Interviewer: The target is a FabZ family 3-hydroxyacyl-ACP dehydratase from Desulfuromonadales: MSRLIEEIELAALGEVELDEQGALVGSYCFPEGFLGFSGHFPGYPIVPAIVQVLVAQRLAQTRLGEGLRLQGVENAKFLLQIRPGQQIRVRCLLKPREEATLVEARLSCGETLAASFNLKFAPERPES

The starting design is a 63-residue minibinder: DDSELFENLFFQRSGGTFTIDKDEFLRILKKHRNSPEAELMALAIAAMFGMSVSEVIEEIKQQ

Backbone model:
């Protein structure tokens, strides 16, 4: 298991929950020594967007079926920098589709939206 | 463009919306392989796509 994944899981605050719409909800708080900062920025660490995507992916994968793999990230917006010690909430709503499963992901600090994107998961490329 | 995607992935300095797939992640890593961000990028790509870091490095050599 990747050290980055292990550190993300250690940042989780309690267990994954389901909301009224069936979305997966997890809370996280990243300590200052978190590998995902990787020196960004000296004196002002933030969680980079690529790590935020990975956090949401790991949350979604707790419920995704086997054999689905990430194809891409769609319509990504990053609106607020996430700092060490800030509690964030990650919400993933799984939306099965004909040839893929889309995951609508939102990261928030309190009531403020920090990031929004869709993850696209699909089985291996079908043969035709 | 690749520069805007890299800026969005690490610095959040563009207010825009973007879409990125596996090949684009790998292309950006290849272009910025000598940057301070490259190690974290390789780790994240490996985790996202079920690869080892060695496999990610090999992929960017081939495009």
């Amino acid at each position: 298991m990747s050290r980055l994944i292990e550190e993300i899981e250690l940042a989780a605050l309690g267990e994954v929950e389901l909301d009224e719409q069936g979305a997966l909800v997890g809370s996280y708080c990243f300590p200052e020594g978190f590998l995902g900062f990787s020196g960004h920025f000296p004196g002002y660490p933030i969680v980079p967007a690529i790590v935020q995507v990975l956090v949401a992916q790991r949350l979604a994968q707790t419920r995704l079926g086997e054999g689905l793999r990430l194809q891409g990230v769609e319509n990504a917006k990053f609106l607020l920098q996430i700092r060490p010690g800030q509690q964030i909430r990650v919400r993933c709503l799984l939306k099965p589709r004909e040839e893929a499963t889309l995951v609508e992901a939102r990261l928030s600090c309190g009531e403020t939206l920090a990031a929004s994107f869709n993850l696209k998961f699909a089985p291996e490329r079908p043969e035709s | 463009d690749d520069s805007e995607l890299f800026e969005n992935l690490f610095f959040q300095r563009s207010g825009g919306t973007f879409t990125i797939d596996k090949d684009e992640f790998l292309r950006i890593l290849k272009k910025h392989r000598n940057s301070p961000e490259a190690e974290l990028m390789a780790l994240a790509i490996a985790a996202m796509f079920g690869m080892s870091v060695s496999e990610v490095i090999e992929e960017i050599k081939q495009q």

Where do they meet?

Designer: The binder's helices gather around a hydrophobic patch that includes target Ile50, Val51 and Leu54. A binder strand pairs with the backbone of target Val73, Asn75 and Ala76, while binder Phe10 and Phe11 lie against target His40. Every structure and effect here comes from computational prediction, and none is measured.

Interviewer: Take that binder as the template, meaning the best design so far. Does mutating Asn8 to Gln and Phe49 to Tyr weaken the interaction?

Designer: No, the predicted interaction is essentially unaffected. Position 8 still only grazes the target, and tyrosine rests on target Leu70 as phenylalanine does, so its hydroxyl seems tolerated. The template changes only when a candidate beats it.

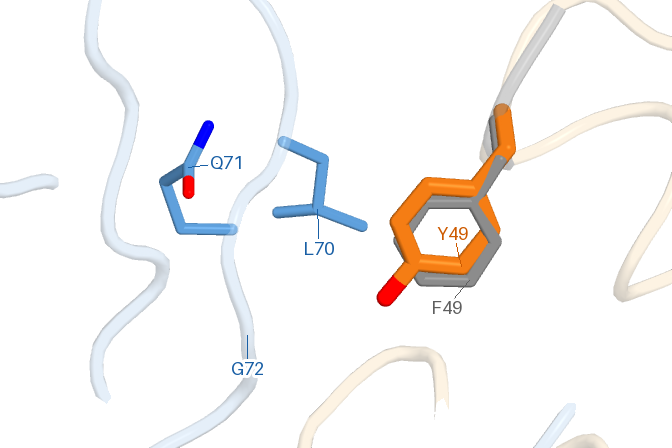
Phe49 to Tyr, with the old side chain gray, the new one orange, and target Leu70, Gln71 and Gly72 blue. The close-ups each come from a single predicted structure, whose polar contacts are dashed; the text follows the consensus of the predictions, so the two can differ.

Interviewer: Are Leu9 to Phe and Glu37 to Val expected to increase affinity?

Designer: No change is expected. In the first helix, Phe9 adds packing against target Ala49 but drops a backbone hydrogen bond to Ile50. Val37, like the glutamate, leans on target His40.

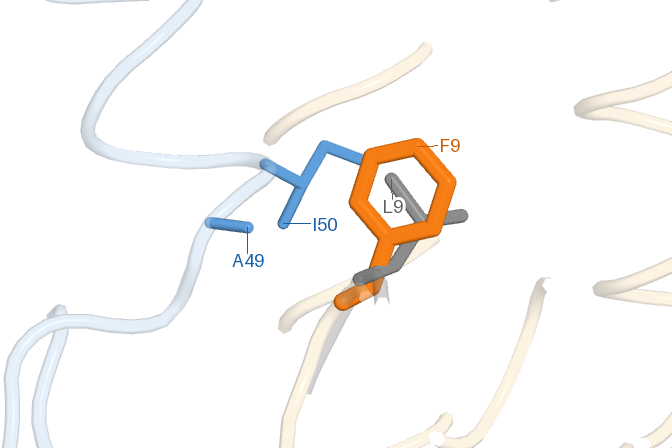
Leu9 to Phe beside target Ala49 and Ile50.

Interviewer: Would a candidate with Asp21 to Asn and Met48 to Phe bind any differently?

Designer: Essentially no differently, as modelled. Position 21 stays peripheral. Phe48 keeps methionine's contacts with target Ile50, Val53, Leu54 and Leu70, suggesting this hollow accepts another large nonpolar group.

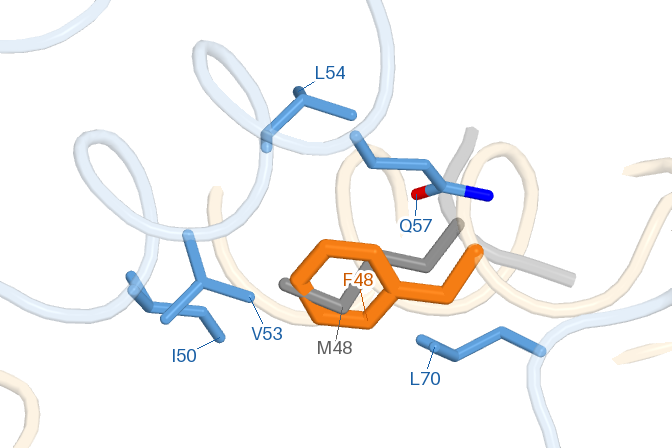
Met48 to Phe among target Ile50, Val53, Leu54 and Leu70.

Interviewer: Say we introduce Phe10 to His and Phe11 to Trp. Gain, loss, or no real change?

Designer: No real change is predicted. His10 hydrogen-bonds to target His40 but leaves Pro48 and Ile50. Position 11 trades target His40 and Phe41 for a surface including Ile46, Phe78 and Leu80. These changes may offset each other.

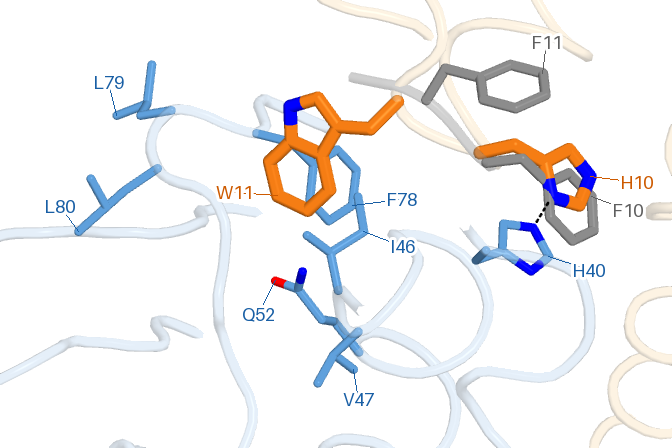
Phe10 to His and Phe11 to Trp, with target His40, Ile46, Phe78 and Leu80.

Interviewer: Sort Phe25 to Pro with Leu43 to Tyr: stronger binder, weaker binder, or no change?

Designer: A far weaker binder, by prediction. Phe25 bridges target Ile50 and Val73, whereas proline holds neither and may disrupt the second helix. The binder strand's pairing also rearranges. Tyr43 settles against target Leu4 and Leu35, though its effect cannot be separated from the proline's.

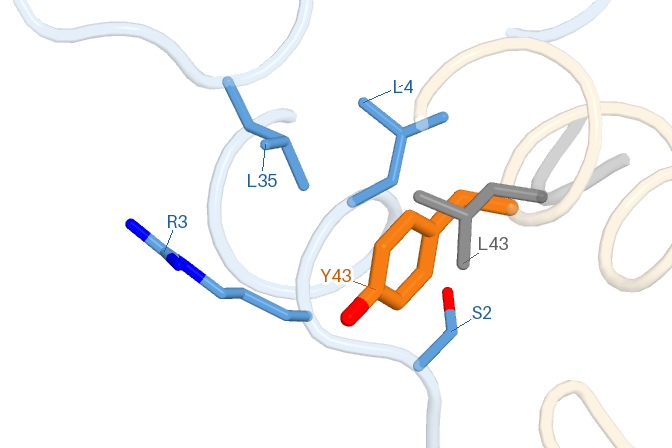
Leu43 to Tyr near target Leu4 and Leu35.

Interviewer: Estimate whether Asp21 to Ser with Met48 to Lys improves, impairs, or maintains binding.

Designer: It is predicted to impair binding severely. The candidate has no reliable placement, so there are no new contacts to read. Since Asp21 hardly reaches the target, the likelier cause is lysine's charge in the nonpolar hollow that methionine fills.

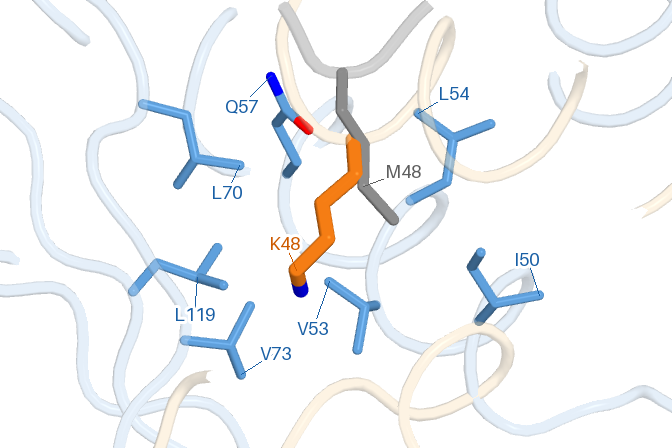
Met48 to Lys laid onto the template's pose, among target Ile50, Val53, Leu54 and Leu70.

Interviewer: Do Glu37 to Gln and Ala47 to Asp weaken the interaction?

Designer: No, the computed interaction is about the same. Gln37 moves from target His40 to bond with the Gly39 backbone. Asp47 keeps alanine's contacts with target Ile5 and Leu54 and hydrogen-bonds to Ser2, a polar partner that may help accommodate the charge.

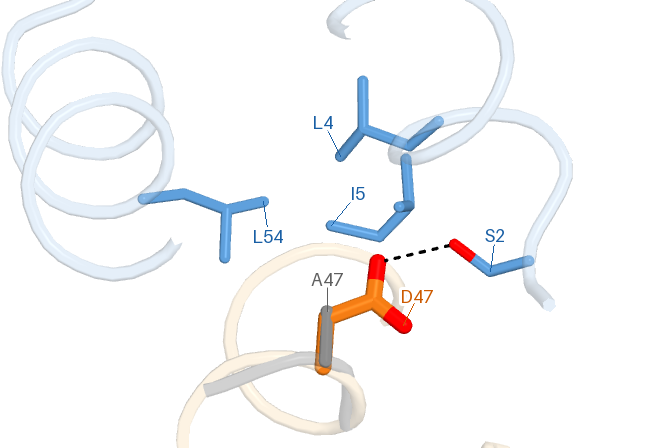
Ala47 to Asp with target Ser2, Ile5 and Leu54.

Interviewer: Should Leu9 to Phe with Ala47 to Pro increase affinity?

Designer: No change is expected. Phe9 adds packing with target Ala49 and Phe78, and Pro47 retains target Ile5 and Leu54. The binder strand loses some side-chain packing, perhaps cancelling any benefit.

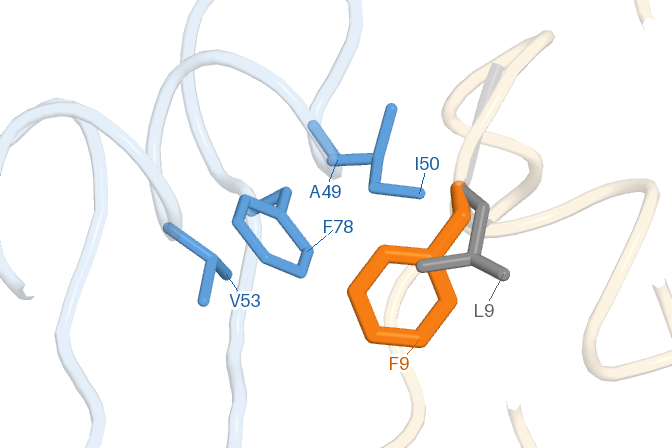
Leu9 to Phe with target Ala49, Ile50 and Phe78.

Interviewer: Would Arg13 to Pro and Thr17 to Glu make it bind differently?

Designer: Yes, more strongly in the prediction, and this candidate becomes the template. Arg13 has no lasting partner, but Pro13 rests on target Leu79. Glu17 adds target Asn75 while staying against Lys77, whose positive charge suits an acid. Binder Ser14 now hydrogen-bonds to the backbone of target Phe78. Proline may stiffen the loop in a useful shape, though either mutation could be responsible.

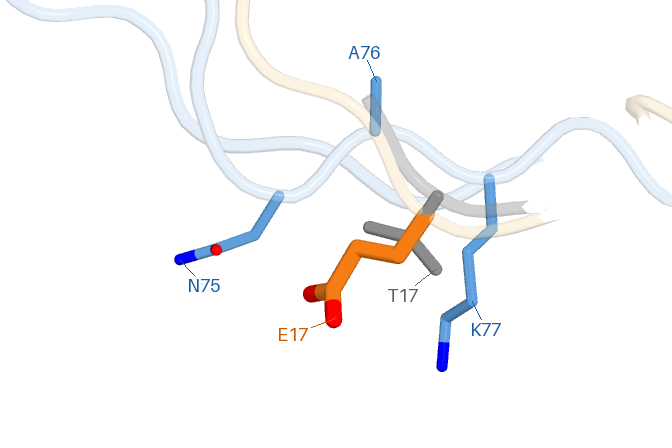
Thr17 to Glu beside target Asn75, Ala76 and Lys77.

Interviewer: Suppose we add Phe10 to Met and Phe18 to Leu. Gain, loss, or no real change?

Designer: A predicted loss. Met10 gives up target Ile50. Leu18 keeps the strand's backbone bonds but loses packing against target Ala76, and binder Ile20 loses its packing with target Val73. The flat rings may cover these surfaces better.

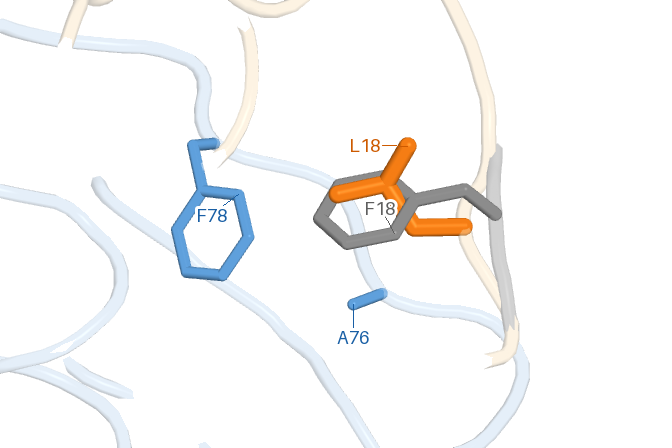
Phe18 to Leu beside target Ala76 and Phe78.

Interviewer: Where does Leu9 to Phe with Leu43 to Met belong: stronger, weaker, or unchanged?

Designer: Weaker, as computed. Phe9 adds packing with target Ala49, and Met43 engages target Leu4 and Leu35, which leucine only brushes. The contacts do not explain the decline.

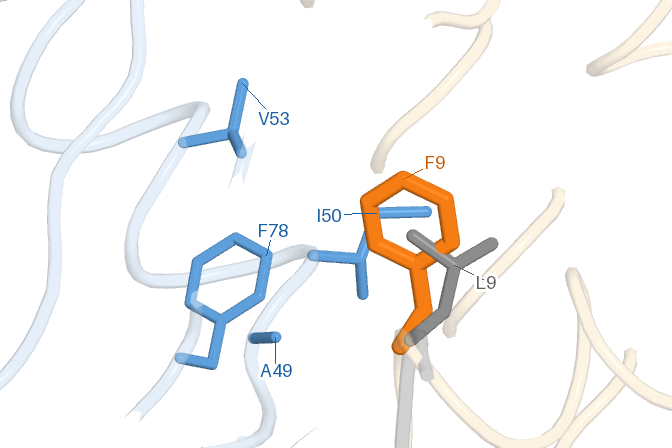
Leu9 to Phe with target Ala49, Ile50, Val53 and Phe78.

Interviewer: What is your estimate for Glu37 to Lys with Ala44 to Lys?

Designer: Predicted binding is greatly impaired. Lys37 loses glutamate's hydrogen bond and packing with target His40. Lys44 puts a long, charged chain against target Ile50 and Val51, where alanine meets just Ile50. Binder Leu9 and Phe10 also lose contacts, so crowding and buried charge are plausible causes.

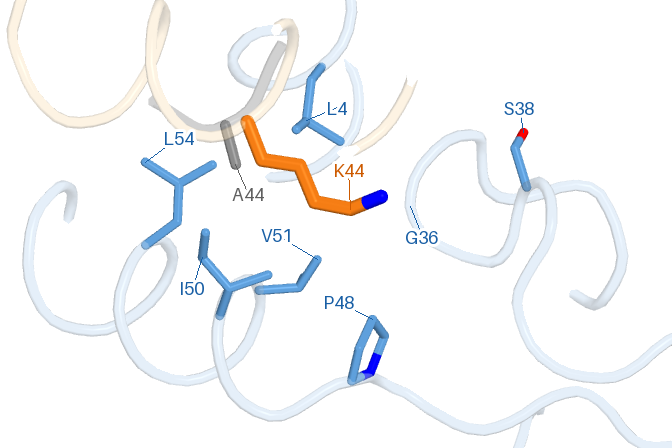
Ala44 to Lys among target Pro48, Ile50, Val51 and Leu54.

Interviewer: Do Pro13 to Tyr and Glu17 to Gln weaken the interaction?

Designer: Yes, the modelled interaction weakens. Tyr13 lets go of target Leu79, and uncharged Gln17 keeps target Lys77 but loses Asn75. Binder Ser14's bonds to target Phe78 disappear too, supporting the idea that this loop arrangement matters.

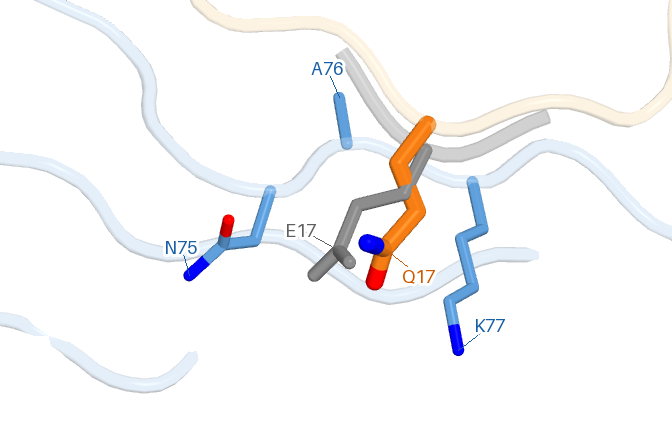
Glu17 to Gln beside target Asn75, Ala76 and Lys77.

Interviewer: Are Thr19 to Ser and Ala44 to Thr expected to raise affinity?

Designer: Yes, an increase is expected, and both join the template. Ser19 gives up target Glu74 but retains the bond to the Asn75 backbone. Thr44 reaches beyond target Ile50 to Val51 and Leu54. A compact, uncharged branch may fill space where lysine fits poorly, although Ser19 could also contribute.

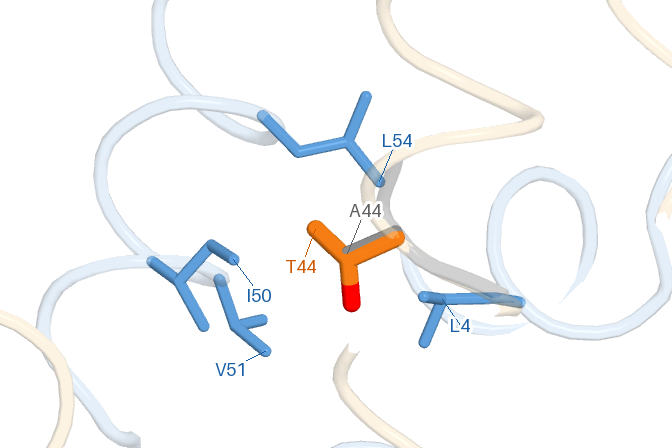
Ala44 to Thr among target Ile50, Val51 and Leu54.

Interviewer: Would Phe18 to Leu with Ala47 to Asp bind differently from this new template?

Designer: Yes, more weakly by prediction. Asp47 again bonds to target Ser2, but Leu18 loses target Phe78, and binder Ile20 no longer nestles against target Val73. Looser packing along the strand may be the cost.

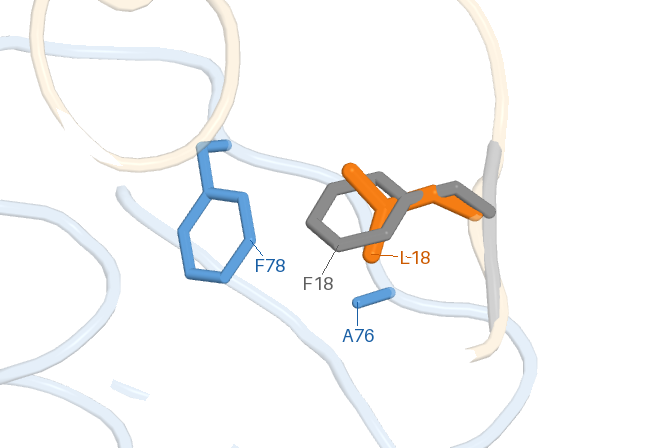
Phe18 to Leu with target Ala76 and Phe78.

Interviewer: Say Phe10 to Met and Phe18 to Leu go into this template. Gain, loss, or neither?

Designer: A computed loss, as on the previous template. Met10 again loses target Ile50, while Leu18 this time keeps target Ala76 and loses Phe78. Leucine seems unable to span both.

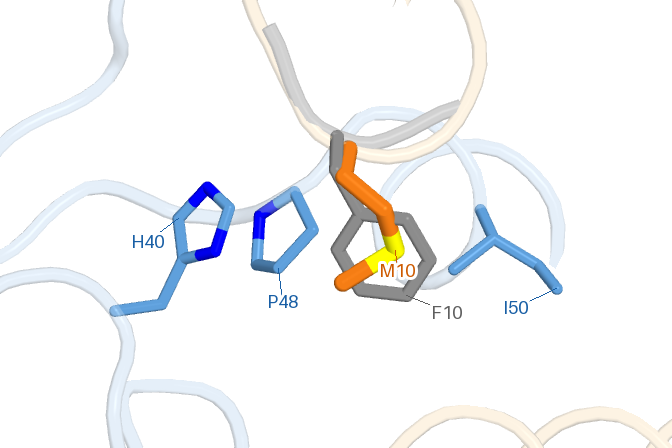
Phe10 to Met near target His40, Pro48 and Ile50.

Interviewer: Sort Ala47 to Asp with Ser52 to Thr: stronger, weaker, or no change?

Designer: No predicted change. Asp47 adds its bond to target Ser2, and position 52 has no persistent target contact either way. This points toward Leu18 as the liability when it accompanies Asp47.

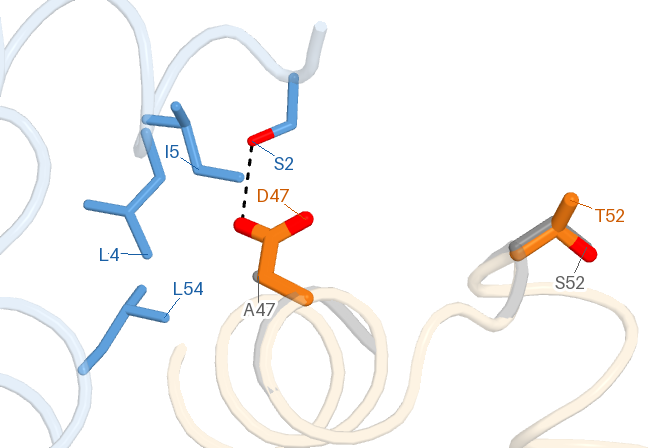
Ala47 to Asp and Ser52 to Thr, with target Ser2, Ile5 and Leu54.

Interviewer: Do you estimate that Asn8 to Ile with Phe18 to Leu improves, impairs, or maintains binding?

Designer: It likely impairs binding, going by the prediction. Ile8 sits against target Phe78, which asparagine only skims, but Leu18 loses that ring, and binder Ser14 drops a hydrogen bond to the same residue's backbone.

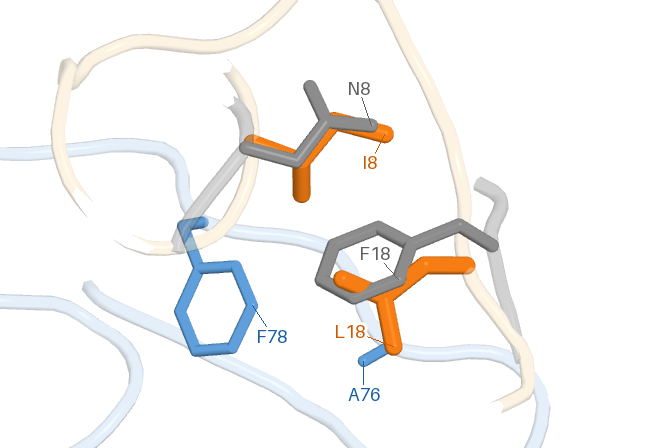
Asn8 to Ile and Phe18 to Leu, with target Ala76 and Phe78.

Interviewer: Do Leu9 to Phe and Phe10 to His weaken the interaction?

Designer: Yes, the predicted interaction weakens. The binder shifts, and these positions lose their hold on target His40, Pro48, Ala49 and Ile50. Each mutation appears in an earlier neutral candidate, so the combination or the changed template may matter.

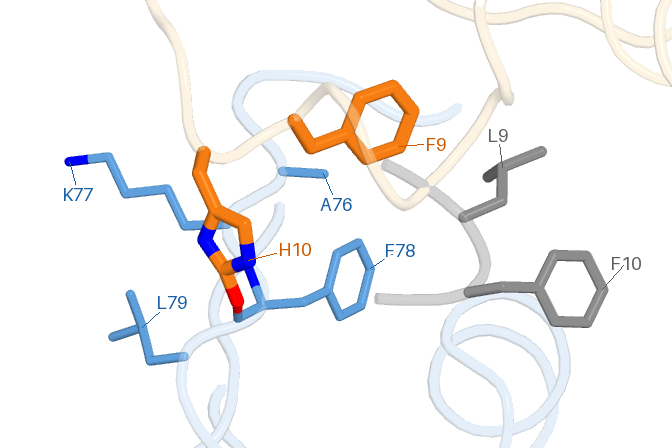
Leu9 to Phe and Phe10 to His, with the old binder laid onto the new pose near target Ala76, Lys77, Phe78 and Leu79.

Interviewer: Which design is best overall?

Designer: The current template, carrying Arg13 to Pro, Thr17 to Glu, Thr19 to Ser and Ala44 to Thr. Its interface is confidently modelled, and it is predicted to bind better than the starting design: DDSELFENLFFQPSGGEFSIDKDEFLRILKKHRNSPEAELMALTIAAMFGMSVSEVIEEIKQQ

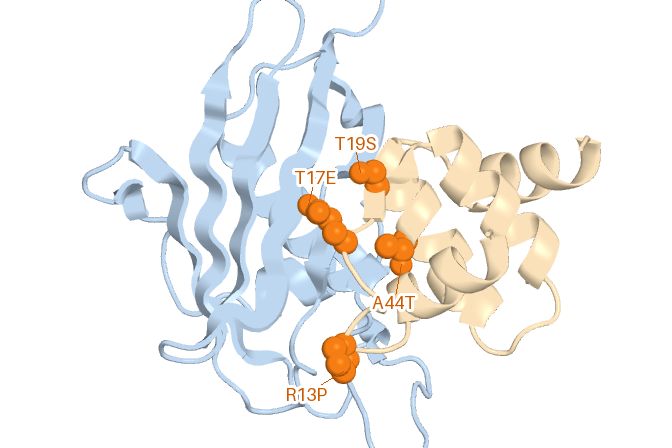
The final complex, with the target pale blue, the binder pale orange, and side chains that differ from the start as orange spheres.

Interviewer: What does this target want from a binder?

Designer: The predictions favor nonpolar cover around target Ile50, supplied by binder Leu9, Phe10, Phe25 and Met48, with phenylalanine also tolerated at 48. Compact Thr44 fits alongside them. At the target's strand, they favor backbone pairing through binder Phe18 and Ile20, with the Phe18 ring spanning target Ala76 and Phe78. In the binder loop, they favor rigid Pro13 against target Leu79 and acidic Glu17 beside target Asn75 and Lys77. The gains belong to pairs: Pro13 with Glu17, and small, polar Ser19 with Thr44.

They argue against lysine at binder positions 44 and 48, proline at 25 and leucine at 18, although none appears alone. Position 47 is permissive, accepting aspartate or proline. Extra contact need not help: candidates with phenylalanine at 9 are never predicted to bind better.